Biochemist: A phenylalanine on one of the target's helices lies against the nanobody's loops. The target is a tetratricopeptide repeat protein from an Acidobacteriota bacterium, and numbering runs sequentially along each chain.

Target: MSHEKHYEKGMEHFAEDQLELAIEELKQALEANPEFGDALHALTMCYYHHGDLDQALEYGKRFRDQEPSNPLAYTSLSMIYNAKGMVPEAEEMGAKAKSAEQSDGSEH

Starting nanobody: QVQLVESGGGLVQAGDSLRLSCAASGRTSILGIMAWFRQAPGKEREFVAAIITYDGSTYYADSVRGRFTISKDNAKNTVNLRMNSLKSEDTAIYYCAAGFMFSWNQRGSADGYHYWGQGTQVTVSS

Co-folded model of the target and the binder:
């Protein structure tokens, strides 16, 4: 099954609040394509909503490394750091998200 | 599941202002982005504006920038579109849409959104 098919299945599970099944499918997507930014972001958010904040942080950092100009990479990390009570780190990521939005420029 | 209900459409004259509202209900905690799209007769549905629910960041299509404002009422799970300086070209059915945070890379494409309202008609007469 292609990484895109695994991602689609993961999104169906996420929409139905089946976070453990979504995580399983998204991990399969990453096995097929380790640089799949959409799957990295979705997995980050799955772990965040599931409450596994250390796993969310791990995948959130991978998403940022894969897509360093994407504002959502920094917004995701800001959300995770806030949930962990790490306010200075969350504020730093919030500032980076705003800088990345200005650099993105594509959606005037 | 998530349900979106638009309201506030109507017939107005060019130059007028109008406010659209979209009420979200159901499992709204998973929604990371909300948006407005519009579809004029004979045209494809086009992006108007989007807002990120976490930090309130907004994005606009070039055709509406400076005239339209998207905003979120956190207490009511409601997203609004304030439309100023309306033109006849703004005549369309306006749709509320919602997606997950990870859909942001497709924020200007209808394919990036998972939930849709039924639409509200806005008609701008000359």
């Amino acid at each position: 099954m292609s990484h895109e098919k695994h991602y689609e299945k993961g999104m169906e599970h996420f929409a139905e609040d089946q976070l453990e099944l979504a995580i399983e499918e998204l991990k399969q997507a990453l096995e097929a394509n380790p640089e799949f930014g959409d799957a990295l972001h979705a997995l980050t958010m799955c772990y965040y909503h599931h409450g596994d904040l250390d796993q969310a942080l791990e995948y959130g950092k991978r998403f940022r490394d894969q897509e360093p100009s994407n504002p959502l990479a920094y917004t995701s990390l800001s959300m995770i750091y806030n949930a962990k009570g790490m306010v200075p780190e969350a504020e730093e990521m919030g500032a980076k998200a705003k800088s990345a939005e200005q650099s993105d420029g594509s959606e005037h | 599941q998530v349900q979106l209900v638009e309201s506030g459409g109507g017939l107005v004259q060019a130059g007028d202002s109008l406010r659209l509202s979209c009420a979200a209900s159901g499992r709204t905690s998973i929604l990371g982005i909300m948006a407005w799209f519009r579809q004029a007769p004979g045209k494809e549905r086009e992006f108007v504006a989007a807002i990120i629910t976490y930090d309130g960041s907004t994005y606009y299509a070039d055709s509406v920038r400076g005239r339209f404002t998207i905003s979120k009422d956190n207490a009511k799970n409601t997203v609004n579109l304030r439309m100023n300086s309306l033109k006849s070209e703004d005549t369309a059915i306006y749709y509320c849409a919602a997606g997950f945070m990870f859909s942001w890379n497709q924020r200007g494409s209808a394919d990036g959104y998972h939930y849709w309202g039924q639409g509200t008609q806005v008609t701008v007469s000359s």

Structural biologist: That is the target's F14, contacted by the binder's I30, F100 and F102. Every structure here is a model, and every binding outcome is a prediction drawn from those models.

Biochemist: What does G108F do in the binder's CDR3?

Structural biologist: The glycine has no steady contact, and replacing it is predicted to be harmless. The phenylalanine finds no partner either, though the binder's I30 gains the target's H49. The starting design stays.

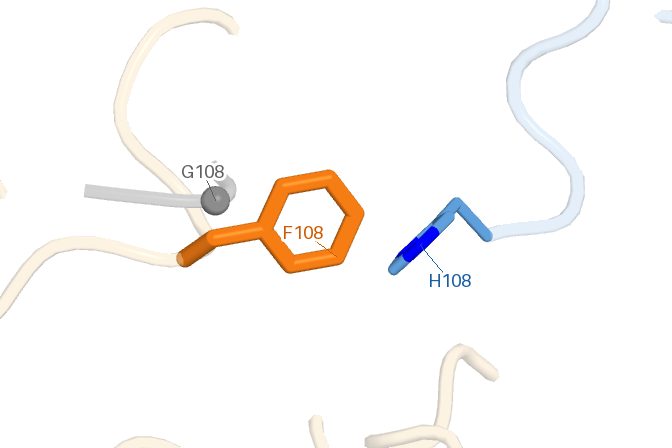
G108F near the target's H108, with the old side chain gray, the new one orange and target residues blue. Dashes in these pictures mark polar contacts in a single prediction; the discussion ignores those that don't recur across predictions.

Biochemist: And I52K+Y54S, in CDR2?

Structural biologist: I52 rests on the target's L72, while Y54 lies on its T75, S78 and M79 and hydrogen-bonds to S78 and N82. The mutant ranks lower and cannot be placed reliably. Charge beside a leucine or loss of the ring could be responsible.

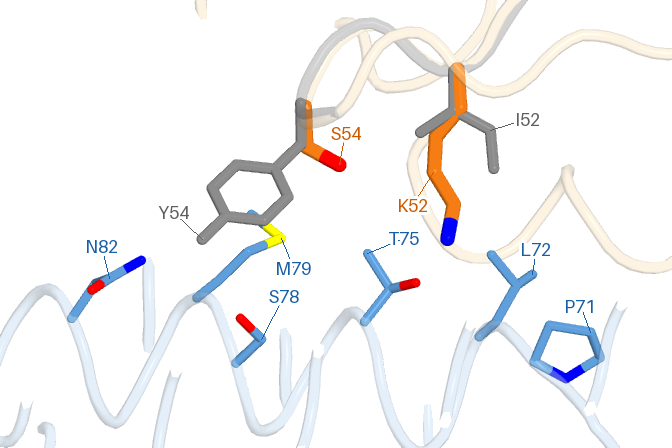
I52K+Y54S overlaid on the earlier pose, by the target's L72, T75, S78 and M79.

Biochemist: What about R27N+Y54N?

Structural biologist: Besides that tyrosine, this replaces CDR1's R27, which forms a salt bridge with the target's D17 and bonds to its A15 backbone. Predicted binding is weaker, with no dependable pose. Asparagine offers neither the charge nor the ring.

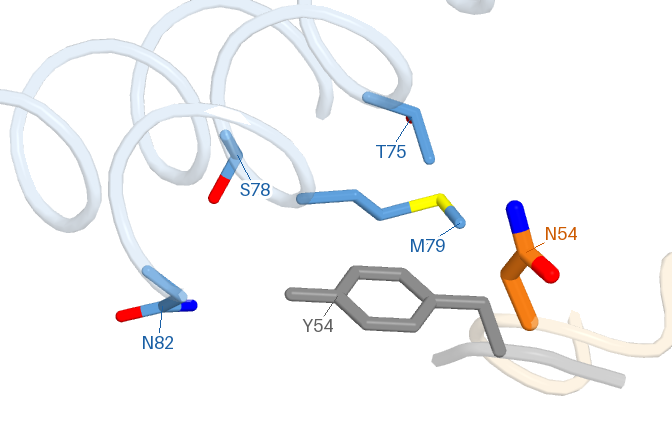
Y54N beside the target's T75, S78, M79 and N82.

Biochemist: How does I52V+R107H fare?

Structural biologist: I52 touches the target's L72, and CDR3's R107 pairs with the target's D104. The combination is predicted to be harmful and the pose is uncertain. Both replacements are shorter, and histidine is mostly uncharged, so either contact might suffer.

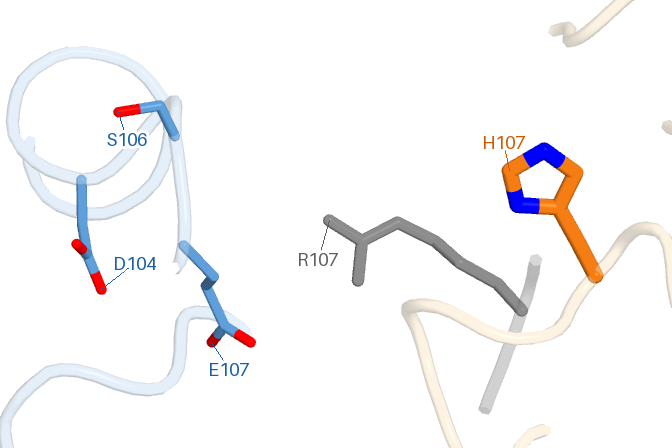
R107H near the target's D104, S106 and E107.

Biochemist: T53S+W104Y?

Structural biologist: CDR2's T53 has no stable contact, and CDR3's W104 leans on the target's L72. This ranks lower. Without a trustworthy pose, I cannot say why.

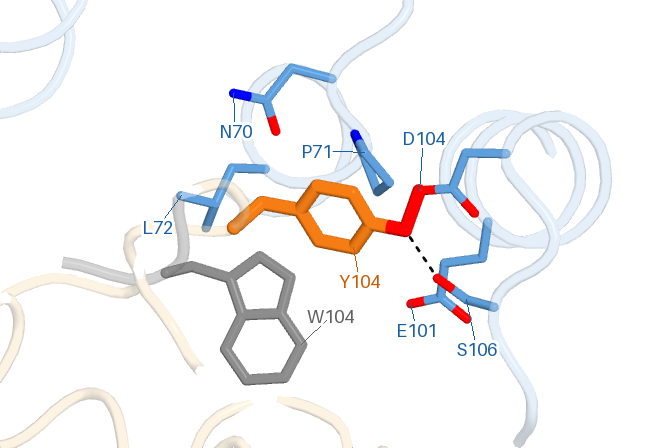
W104Y near the target's P71, L72, E101 and D104.

Biochemist: What happens with R27P+F100V?

Structural biologist: R27 holds the target's D17, and CDR3's F100 covers the target's F14 and A15. Predicted binding is about the same. The pose shifts, proline only grazes D17, and valine keeps F14 and A15. New packing by the binder's I30 and M101 may offset the lost salt bridge. None of these mutations is kept.

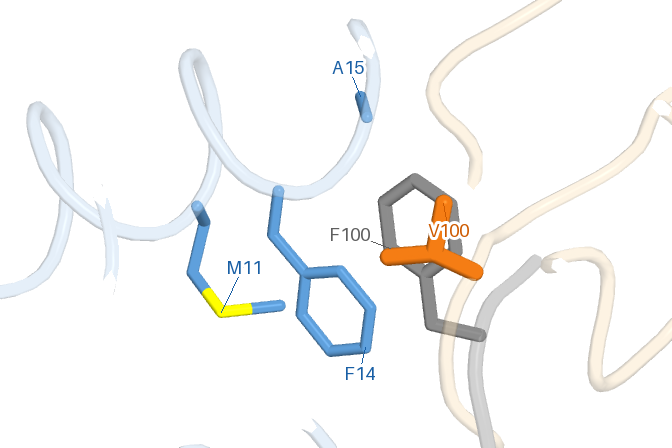
F100V against the target's M11, F14 and A15.

Biochemist: And M101L?

Structural biologist: This CDR3 methionine reaches the target's H41, M45, L72 and T75. Predicted binding is much stronger, making this the best design so far. Leucine touches only L72, but the binder's F102 backbone now hydrogen-bonds to H41, and its I30 meets the target's H49. A compact hydrophobic side chain may let the loop seat better.

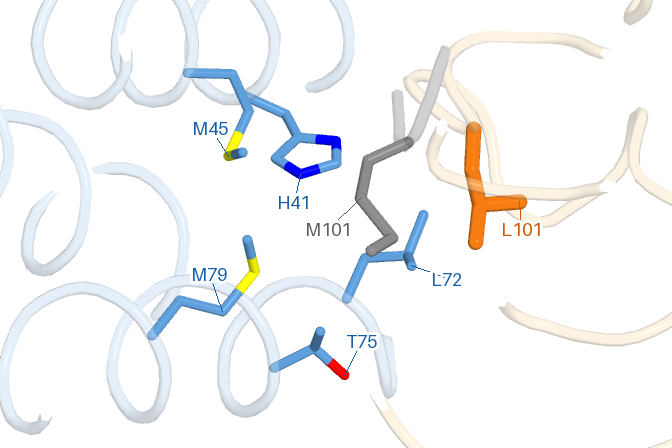
M101L among the target's H41, M45, L72 and T75.

Biochemist: What does Y115L do on that background?

Structural biologist: CDR3's Y115 now hydrogen-bonds to the target's A15 backbone. The mutant ranks far lower and has no reliable pose. Leucine's side chain cannot make that bond, and the ring may also support the loop.

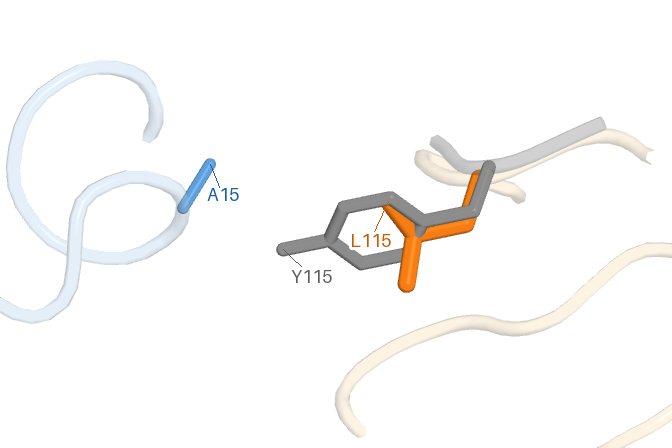
Y115L near the target's A15.

Biochemist: How about G108F+H114R?

Structural biologist: G108 still has no partner, while CDR3's H114 sits against the target's A15. The pair is predicted to be helpful, and both are carried forward. Arginine keeps A15, F108 makes no lasting contact, and the binder's Y115 loses its hydrogen bond. Positive charge may suit the target's nearby E12, but arginine is never tested alone.

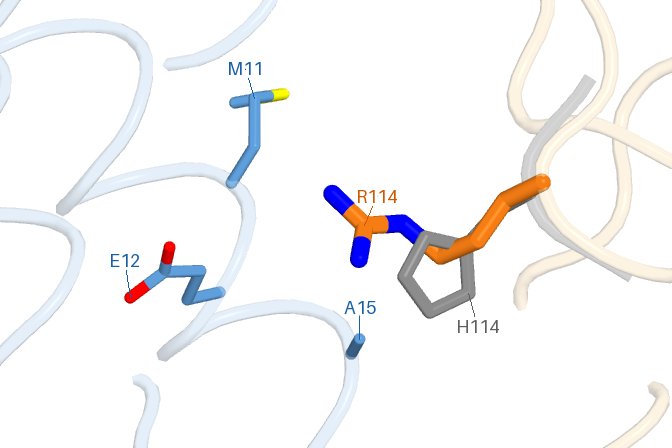
H114R beside the target's M11, E12 and A15.

Biochemist: L101Y+R114K?

Structural biologist: L101 contacts the target's L72, and R114 its A15. Predicted binding is much weaker, and the placement is unclear. Lysine preserves the charge, so I suspect crowding by tyrosine, though the effects cannot be separated.

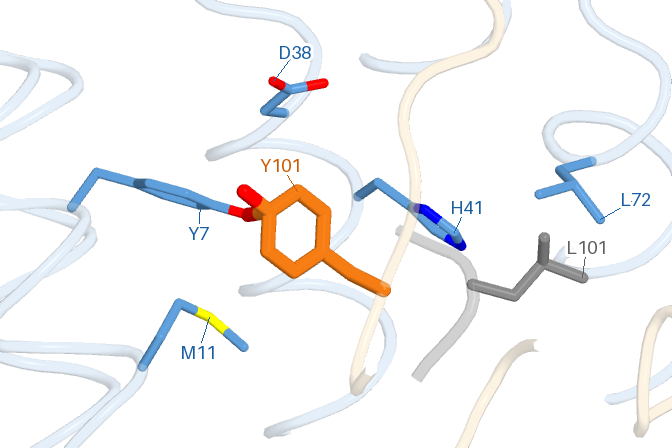
L101Y among the target's M11, D38, H41 and L72.

Biochemist: What about W104Y alone?

Structural biologist: In the best design so far, W104 touches the target's P71, L72 and E101 and hydrogen-bonds to the target's D104. The swap is predicted to be harmless and is not kept. Tyrosine retains everything but E101, so a smaller ring seems sufficient.

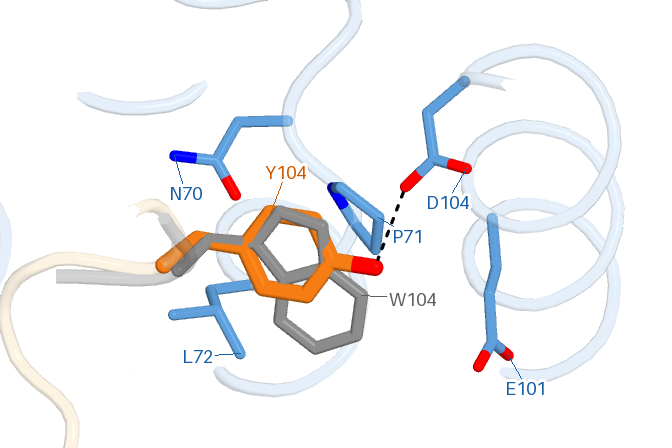
W104Y with the target's P71, L72, E101 and D104.

Biochemist: And W104Y+N105S?

Structural biologist: The tryptophan's contacts are as before, and the neighboring N105 has no steady ones in this design. The mutant ranks about level, so it is also set aside. Tyrosine behaves the same way, and serine engages nothing.

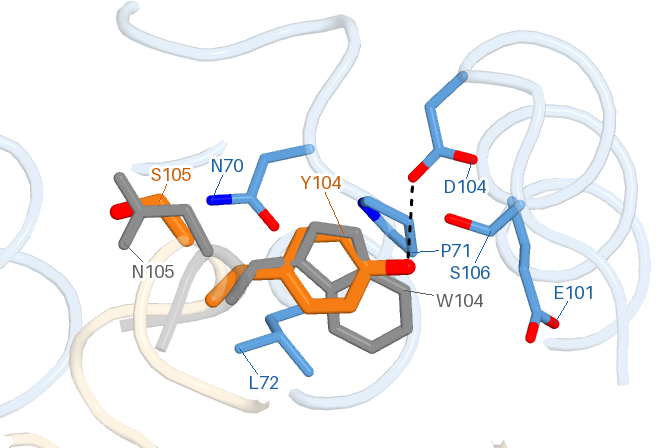
W104Y+N105S near the target's N70, P71, L72 and D104.

Biochemist: D55S+W104Y?

Structural biologist: Here the same tryptophan changes along with CDR2's D55, which has no stable contact. This ranks higher and becomes the best design so far. S55 brushes the target's E101, Y104 keeps P71 and L72, and the binder's Y54 gains packing and hydrogen bonds at the target's S78. Since W104Y alone is neutral, D55S probably supplies the gain, perhaps by removing repulsion from E101.

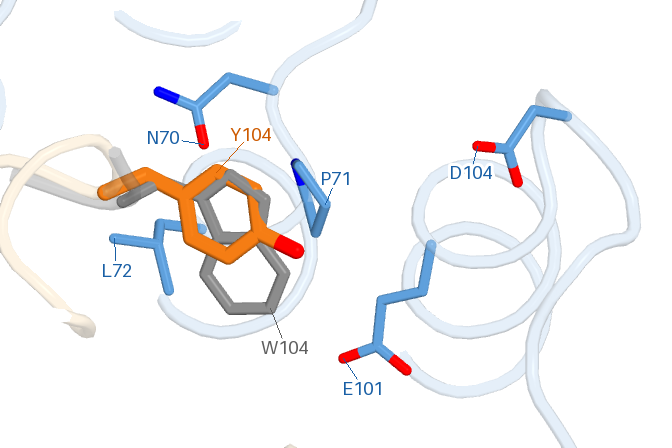
W104Y beside the target's N70, P71, L72 and E101.

Biochemist: What does Y54F+S103K do?

Structural biologist: Y54 hydrogen-bonds to the target's S78 and N82, and CDR3's S103 to the target's D38. Predicted binding is weaker. Lysine gains a salt bridge with D38 and touches the target's Y7, but phenylalanine keeps only packing on S78 and M79. The missing hydroxyl may outweigh the new charge pair, though neither mutation is isolated.

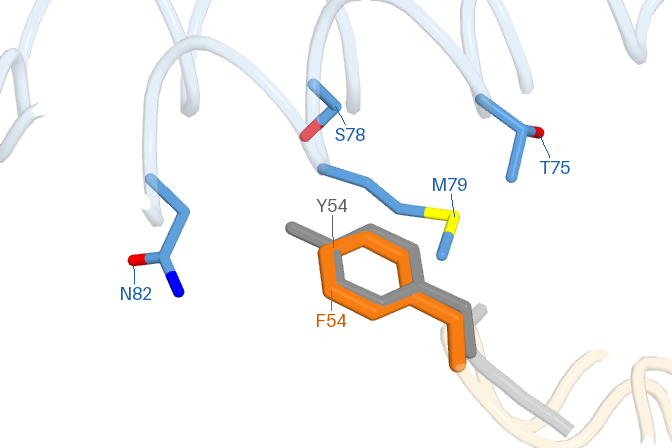
Y54F against the target's T75, S78, M79 and N82.

Biochemist: And I30T+Y54T?

Structural biologist: CDR1's I30 lies on the target's F14 and H49, and Y54 spans T75 to N82. The mutant ranks far lower. The pose moves: T30 leaves F14 for the target's Y48, T54 loses M79 and the hydrogen bonds, and the binder's R27 lets go of D17. The threonines may be too small to anchor these loops.

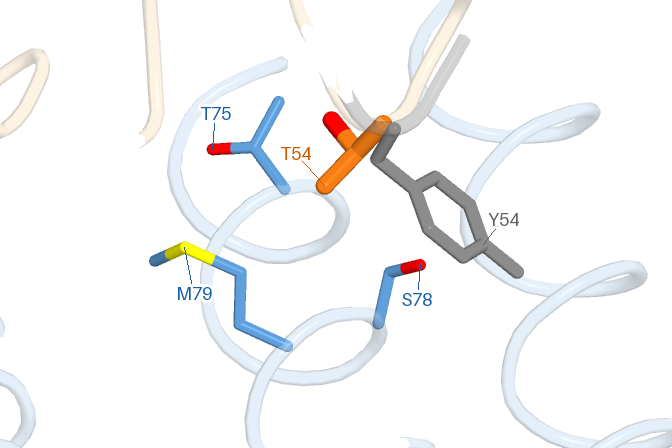
Y54T by the target's T75, S78 and M79, with the old binder overlaid on the new pose.

Biochemist: What about F102Y?

Structural biologist: This CDR3 ring nestles among the target's M11, F14, A42 and M45, with its backbone bonded to H41. The added hydroxyl is predicted to be harmful. Of those contacts only M11 survives, suggesting a snug, nonpolar pocket with little room for a polar tip.

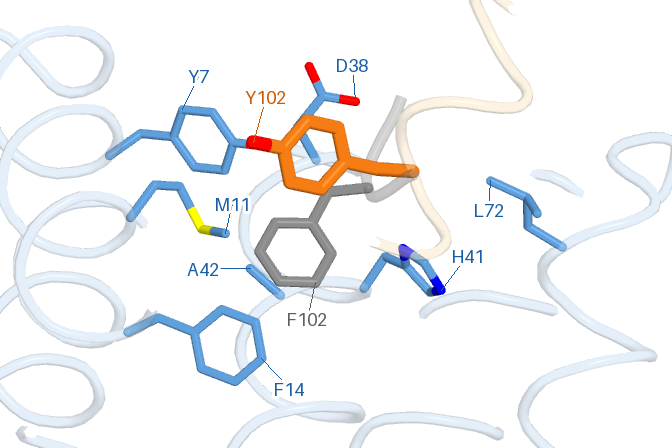
F102Y among the target's M11, F14, H41 and A42.

Biochemist: L101T?

Structural biologist: The leucine rests on the target's L72. With threonine, predicted binding is much weaker. It makes no steady contact, and the binder's Y54 loses its hold on the target's S78. Threonine is probably too short and polar to seat the loop.

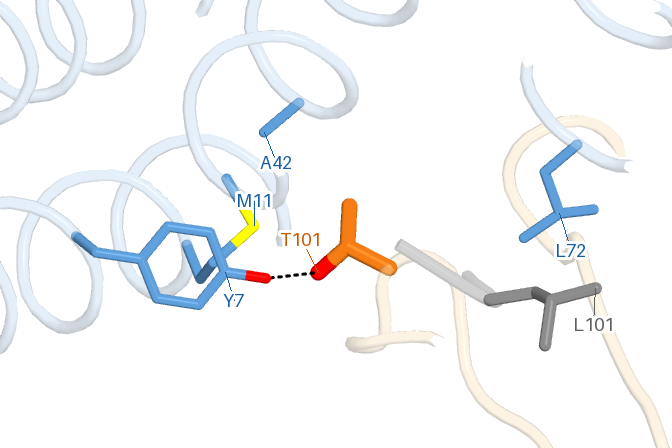
L101T near the target's Y7, M11, A42 and L72.

Biochemist: How does I30G+D111E fare?

Structural biologist: I30 covers the target's F14 and H49, whereas CDR3's D111 has no regular partner. This ranks far lower, with no convincing pose. Losing the hydrophobic side chain is the likelier cause, but an effect of glutamate on the loop remains possible.

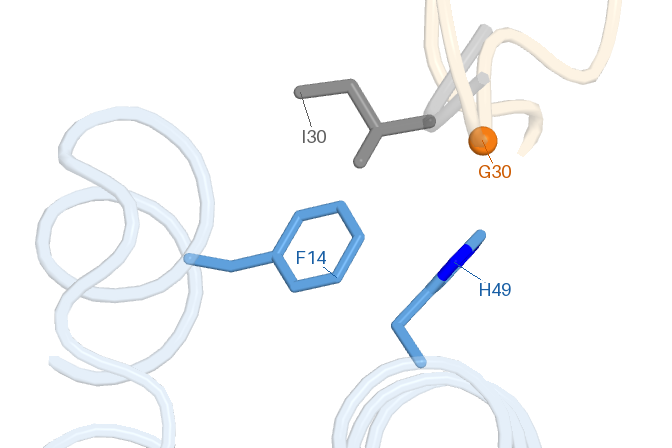
I30G overlaid on the earlier pose, by the target's F14 and H49.

Biochemist: And T58K+F102L?

Structural biologist: CDR2's T58 makes no lasting contact, and F102 fills the pocket beside the target's F14. The pair is predicted to be harmful. Lysine just skims the target's H108, while leucine touches only H41. Though not tested alone, leucine appears to leave the pocket underfilled.

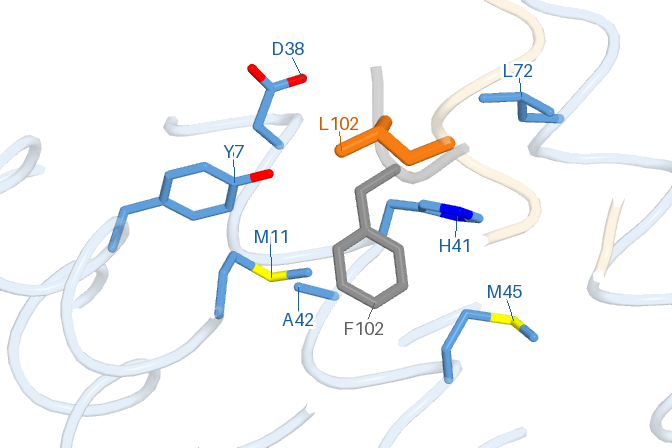
F102L among the target's M11, H41, A42 and M45.

Biochemist: Which design comes out best overall?

Structural biologist: The one carrying D55S+M101L+W104Y+G108F+H114R. It ranks far above the start, with a confidently modeled interface in which the binder's R114 forms a salt bridge with the target's E12.

Final nanobody: QVQLVESGGGLVQAGDSLRLSCAASGRTSILGIMAWFRQAPGKEREFVAAIITYSGSTYYADSVRGRFTISKDNAKNTVNLRMNSLKSEDTAIYYCAAGFLFSYNQRFSADGYRYWGQGTQVTVSS

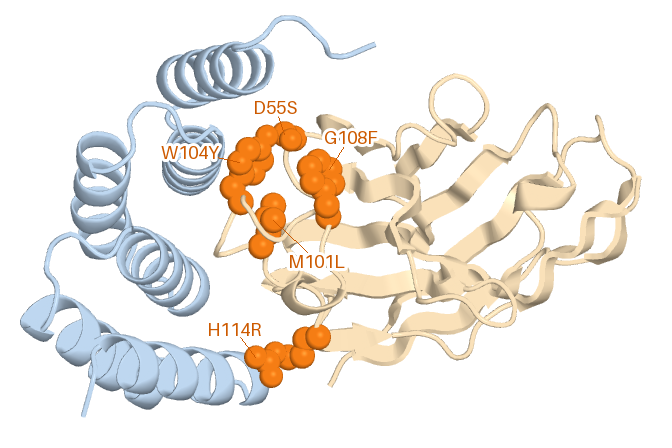
The final complex, with the target pale blue, the binder pale orange and side chains that differ from the start as orange spheres.

Biochemist: So what does this target want from a binder?

Structural biologist: The predictions favor a hydrophobic center: phenylalanine at binder position 102 in the target's M11, F14, A42 and M45 pocket, and leucine at 101 against L72. Around it they favor isoleucine at 30 on F14 and H49, a nonpolar residue at 100, and tyrosine or tryptophan at 104 on P71 and L72. Tyrosine at 54 offers both a ring for M79 and a hydroxyl for S78 and N82, though it is only ever changed in pairs.

At the acidic rim, the models favor neutral serine at 55, with the binder's S57 and Y59 bonding to the target's E101. Arginines at 27 and 114 complement D17 and E12, although neither is shown to be essential. The predictions disfavor negative charge at 55, threonine at 101, tyrosine at 102 and leucine at 115 and, less certainly, a bulky ring at 101 or smaller side chains at 30, 52, 54 and 102.